Student: The site has a distinctive arginine on a strand, beside a helix with small alanines on its face. What are we working with?

Tutor: The target is a phage-related protein from Bacillota, possibly just one domain of it, and the binder is a 69-residue minibinder. All structures and effects here come from computation, not experiment.

Student: So the target is: MFNKKNNIFVRTPDLKLQTYHTSGGKDLIIEYLDSLPKDESALGYAILEMLANRGFEALEALETRQVRGKLWEIKFRRKNRIFYAVVEDGCVYLLHACKKQKGKAEIHEIETALQRMKEIL

And the starting binder is: DSESVREIVERLAELAEEIEDGLSSELKIFVLFLRSNSAEELEEMGFDPAFLRDLFEIFVEEIRRRRRQ

This is the structural model for those sequences.
């Protein structure tokens, strides 16, 4: 839906934002955002741009919640969330994005984010 | 049709102030983003006037639906 490429990450050479990539180089956060309806996707991209430009300081304007230890989540429009951790020098590392789930599915989403956090810390 | 990115951003900002629920928070976050970038930057990212007008209409229709419930 929101299909135009942008240069969010190229515009922030100071590494204020990182997104989780597969070993093959696929950006899993962008892939998720591109799968959303235009209104949801637009808000997701706005969030990423704010983080890319301001790092952890942008989090003050966002709806966030601590999930477990260093793992946090940003919540936005229609039950979307992006799991993240703040790493060295105030860099925000986005680990996993999904809709809010219930029961075992929710546990699975949190475990995915935790596993990815361990890979980068 | 001749409406600029900046003019549509101001319409979105006005809409965010008219609303008293969680949609207002979402719109204010989006407006903050829009105001933090130039019109040229927004268009390069894909937020051109046509796209922003579409978003505006989506949000207006959502408000209308909530008021009818």

The first round is F30W+M45H+L55R. Binder F30 rests on target A42, L43 and A46, M45 on target E49, and L55 on target K38 and D39. How would you classify it?

Tutor: Strongly affinity-reducing, by prediction. No reliable pose emerges. Tryptophan may crowd the target helix, or arginine repel its K38, but the changes can't be separated.

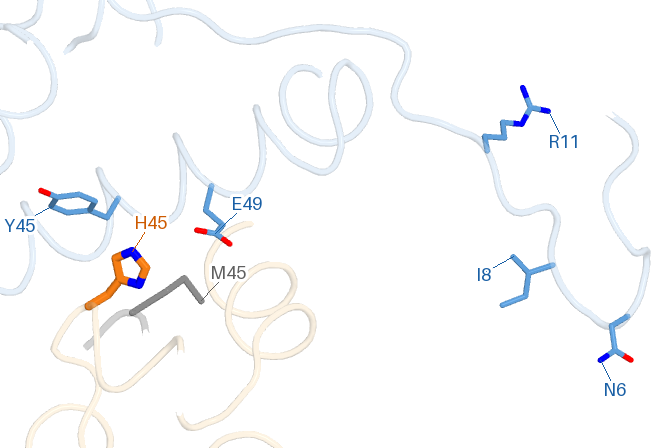
M45H near target Y45 and E49, with the old side chain gray, the new one orange and target residues blue. These views use one predicted model apiece and draw its polar contacts as dashes; the description keeps to bonds found in a majority of the models.

Student: Binder E62, in helix 4, forms salt bridges with that arginine, target R77, and its neighbor R78. Does binding get worse or better with E62D?

Tutor: Better, the model says, so this becomes the baseline. Aspartate keeps the same salt bridges. Perhaps its shorter chain holds the charge in place with less flexibility to lose.

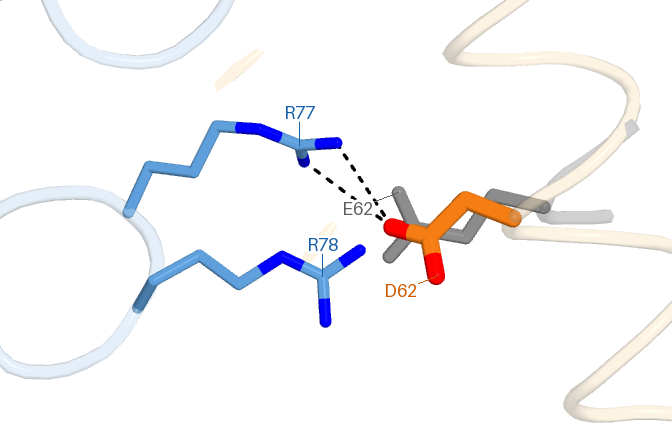
E62D with target R77 and R78.

Student: I'm tempted to drop E26D+F47P. Binder E26 lies against target R77 and pairs with its charge, while the loop residue F47 touches target F2 and A42. Would I miss a better binder?

Tutor: No, predicted binding declines sharply, and the binder has no convincing placement. Proline removes an aromatic ring and constrains the loop, and aspartate shortens the reach to R77. Either could matter.

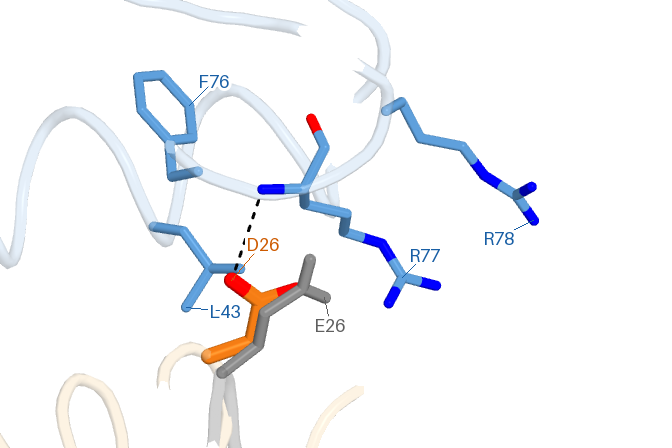
E26D near target L43, F76, R77 and R78.

Student: If E26R alone replaced that partner of target R77, would the binder be stronger or weaker?

Tutor: Much weaker in the prediction, again without a trustworthy pose. Reversing the charge probably turns attraction to R77 into repulsion.

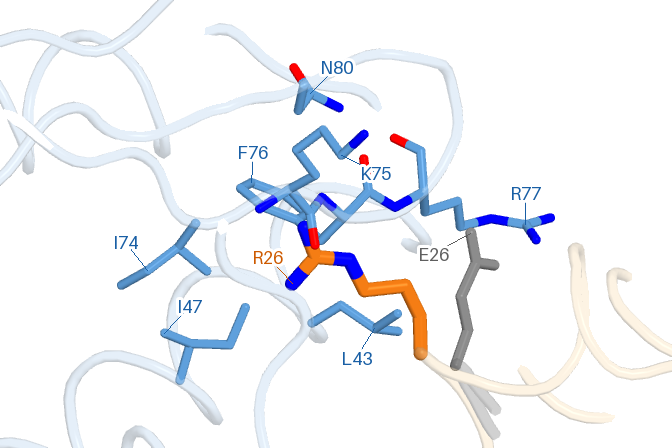
E26R laid onto the earlier design's pose, near target L43, F76 and R77.

Student: Classify G22Q+P49A+I58A. Binder G22 and P49 have no lasting contact, and I58 sits against target K38 and D39.

Tutor: Predicted to reduce affinity greatly. Q22 hydrogen-bonds to target E63, A49 stays clear, and A58 only grazes target R77. Binder L55 also loses a contact it has in the baseline, with target A42. The new bond evidently doesn't compensate, though no single change can be blamed.

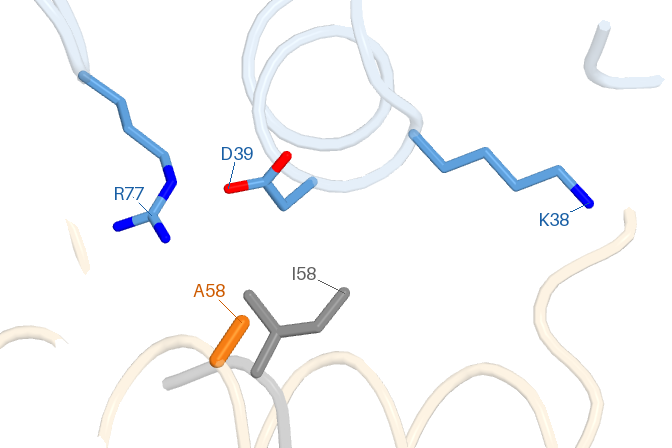
I58A with target K38, D39 and R77.

Student: Is L55I+I58A better or worse? Both old residues lean on target K38 and D39, and L55 on A42 too.

Tutor: Far worse, most likely. I55 keeps only target A42, and A58 only D39. Neither reaches K38, so changing them together may loosen helix 4's hold there.

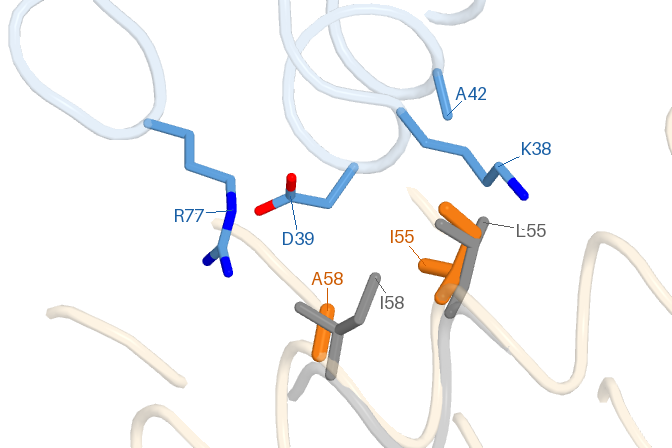
L55I+I58A with target K38, D39, A42 and R77.

Student: Binder F51, also in helix 4, contacts target F2, K38 and A42. Would skipping F51Y cost me a better binder?

Tutor: No, binding is expected to decline. Tyrosine stays on target K38 and hydrogen-bonds to its backbone, but leaves F2 and A42. Accommodating the hydroxyl may push the bulky ring into a poorer fit.

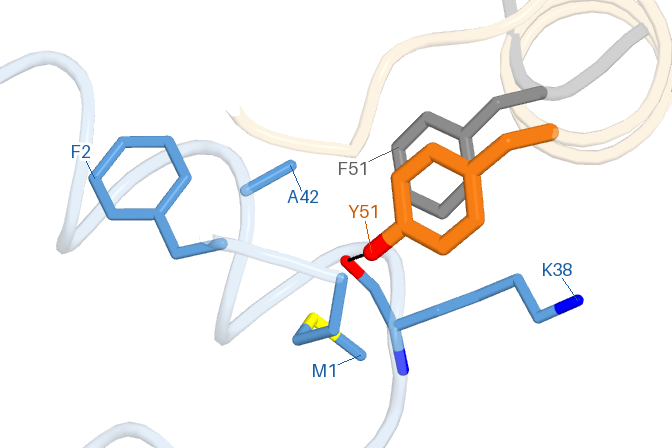
F51Y with target M1, F2, K38 and A42.

Student: Would F33L+F59P+R65F be stronger or weaker? Binder F33 covers target A46, E49 and M50, F59 lies on target R77, and R65 is near the similarly charged target R78.

Tutor: Far weaker, as modelled, with no dependable pose. Two interface rings go at once, and proline probably disrupts helix 4. Any benefit from removing R65's charge is hidden.

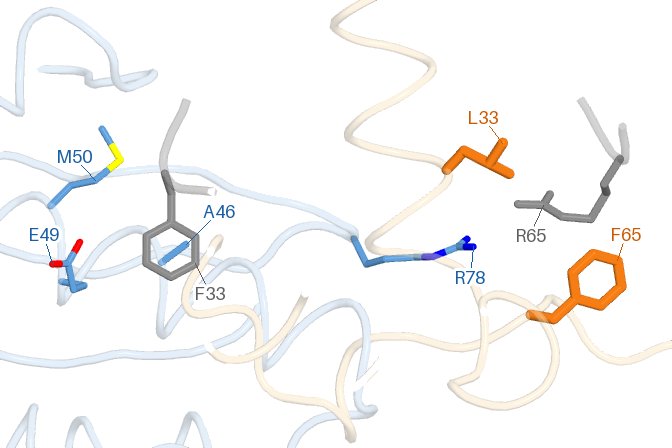
F33L and R65F laid onto the earlier design's pose, near target A46, E49, M50 and R78.

Student: How would you classify F30L+F51E+L55I? Binder F30 meets target A42, L43 and A46; F51 meets target F2, K38 and A42; and L55 meets target K38, D39 and A42.

Tutor: Affinity-enhancing, by prediction, and it becomes the baseline. L30 rests on target A42, E51 on K38, and I55 on K38 and D39. The pose shifts: binder I29 trades target L62 for L43, F33 gains target Y45, and S36 hydrogen-bonds to target E49. Binder E26 loses its salt bridge to R77, and M45 leaves target I8. Smaller side chains may let the binder settle differently, and glutamate suits a lysine's neighborhood, but the credit belongs to the set.

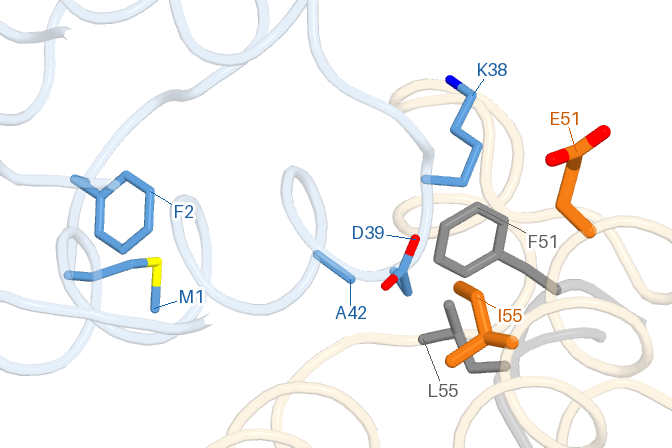
L55I and F51E with target M1, F2, K38, D39 and A42.

Student: Binder E26 now touches target L43 and R77, hydrogen-bonding to R77's backbone. I29 touches target L43 and M50, and I55 target K38 and D39. Is E26D+I29F+I55M better or worse?

Tutor: Worse, most likely. D26 keeps R77 but loses L43, F29 spreads over target A46, I47, M50, A61 and L62, and M55 swaps K38 for A42. The pose moves again, bringing binder L32 and F33 onto target M50 and L30 from A42 to L43. Binder F33 loses target Y45, and S36 its hydrogen bond. The large ring may gain its contacts by displacing its neighbors.

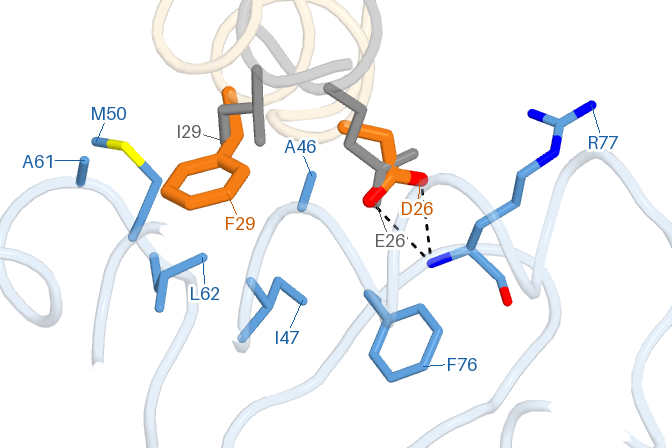
I29F and E26D with target A46, I47, M50, A61, L62, F76 and R77.

Student: I'm tempted to drop G46Q. That binder loop glycine just brushes target K38. Would I lose a better design?

Tutor: No, predicted binding falls. Glutamine finds no stable contact. The loop may need a backbone shape that glycine adopts more easily.

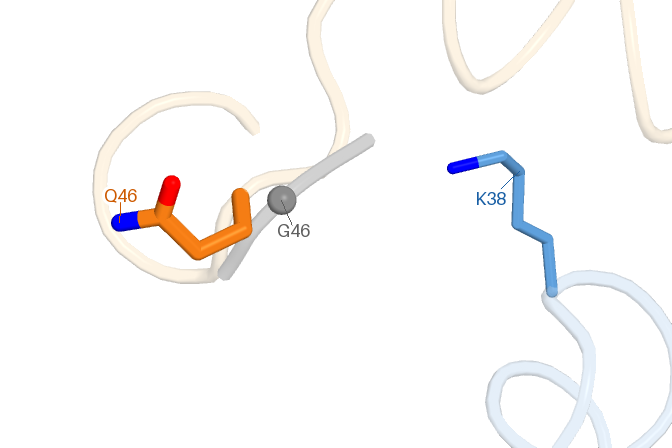
G46Q near target K38.

Student: Binder N37, also in a loop, hydrogen-bonds to target E49. Would N37E be stronger or weaker?

Tutor: Weaker, in the model. It puts a negative charge beside E49, and repulsion is the likely cost. Binder S36 loses its bond to E49 too, F47 leaves target Y45, and I55 leaves target D39. New salt bridges from binder E51 and D54 to target K38 don't make up for it.

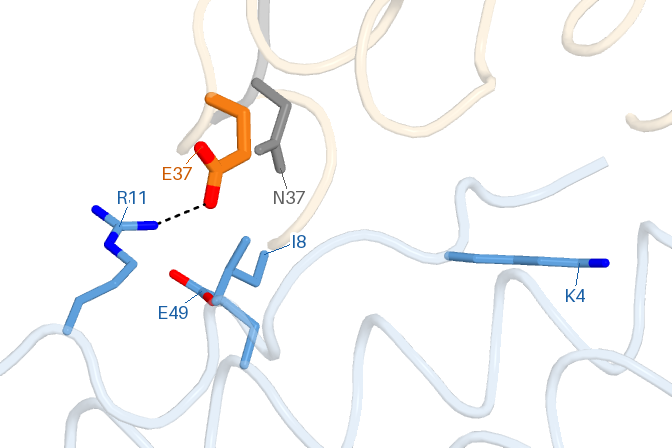
N37E with target K4, I8, R11 and E49.

Student: Classify R11Q+D48S. Binder R11 is in helix 1 and D48 in a loop, and neither touches the target consistently.

Tutor: Predicted to enhance affinity, so both are carried forward. The new residues don't contact the target either. However, binder G46's backbone now hydrogen-bonds to target K38 and F47 gains target S41, while I29 loses target L43 and S36 its bond to E49. The effect looks indirect, perhaps a resettled loop, and neither change is isolated.

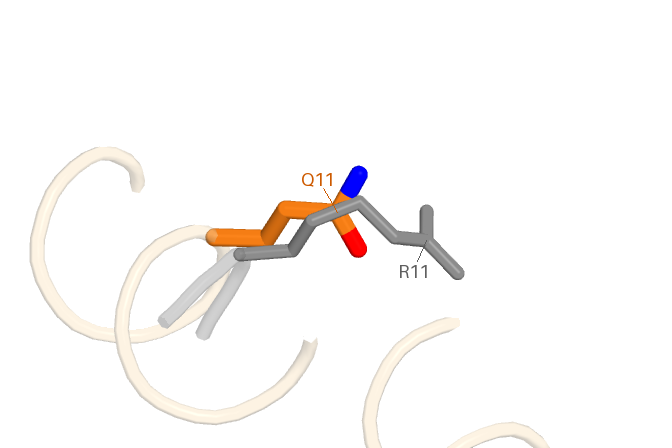
R11Q, with no target residue close enough to be drawn.

Student: Does G22Q by itself make binding worse or better? That helix 2 glycine still has no regular contact.

Tutor: Worse, most likely. Glutamine only skims target E63, and binder I29 regains target L43. These contacts don't explain the decline.

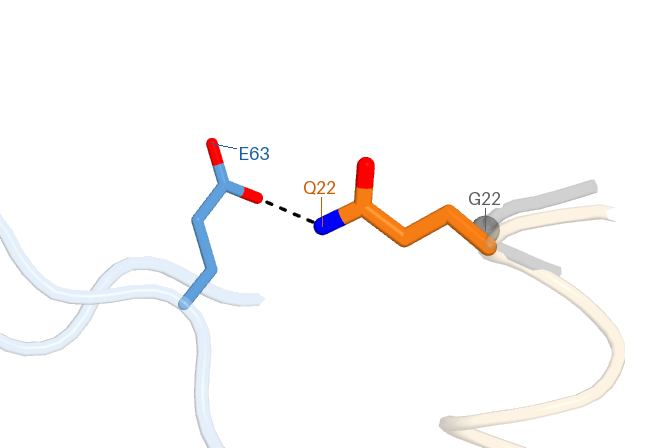
G22Q near target E63.

Student: Binder I58 now rests just on target D39. Would leaving out I58A mean missing a better binder?

Tutor: No, it is expected to bind about the same, so the baseline stands. Alanine still touches D39, and binder M45 picks up target I8. Bulk at 58 seems dispensable in this pose, though that needn't hold for the earlier one.

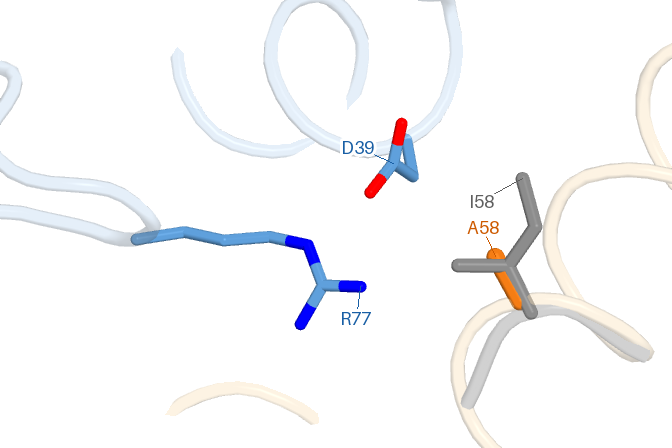
I58A with target D39 and R77.

Student: Would G22Q+R65E be stronger or weaker? Binder G22 is free of the target, and R65 still sits near the positive target R78.

Tutor: Weaker, by prediction. Q22 again skims target E63, and E65 removes the like-charge pairing without finding a partner. Since G22Q also loses alone, R65E may not be the cause.

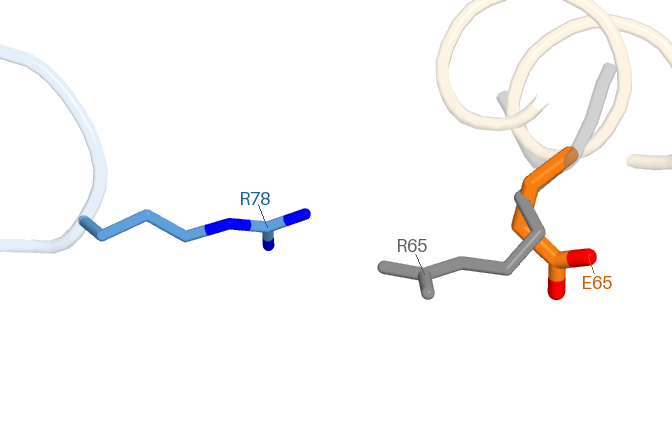
R65E near target R78.

Student: Which design is best overall?

Tutor: The one with R11Q+F30L+D48S+F51E+L55I+E62D, predicted to be far better than the start, with a confidently modelled interface: DSESVREIVEQLAELAEEIEDGLSSELKILVLFLRSNSAEELEEMGFSPAELRDIFEIFVEDIRRRRRQ

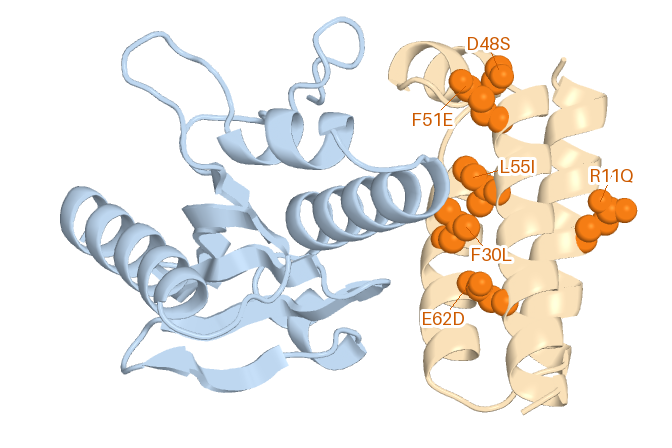
The final complex, with the target pale blue, the binder pale orange and side chains that differ from the start as orange spheres.

Student: So what does this target want from a binder?

Tutor: At target R77 and R78, the predictions favor acidic partners: aspartate at binder 62 and glutamate at 26, with F59 lying against R77. Along the target helix from A42 to M50, they favor hydrophobic residues, moderate in size at binder 29 and 30 and aromatic at 33 and 47. Around target K38 and D39, they favor binder E51 and I55, which arrive together with L30, and the backbone of G46, while 58 can be small. Target K4 and E49 suit a neutral hydrogen-bonding partner such as binder N37.

They disfavor arginine at binder 26, glutamate at 37, tyrosine at 51, and glutamine in place of glycine at 22 or 46. Prolines at 47 or 59 and larger rings at 29 or 30 are also suspect, though they appear only alongside other changes.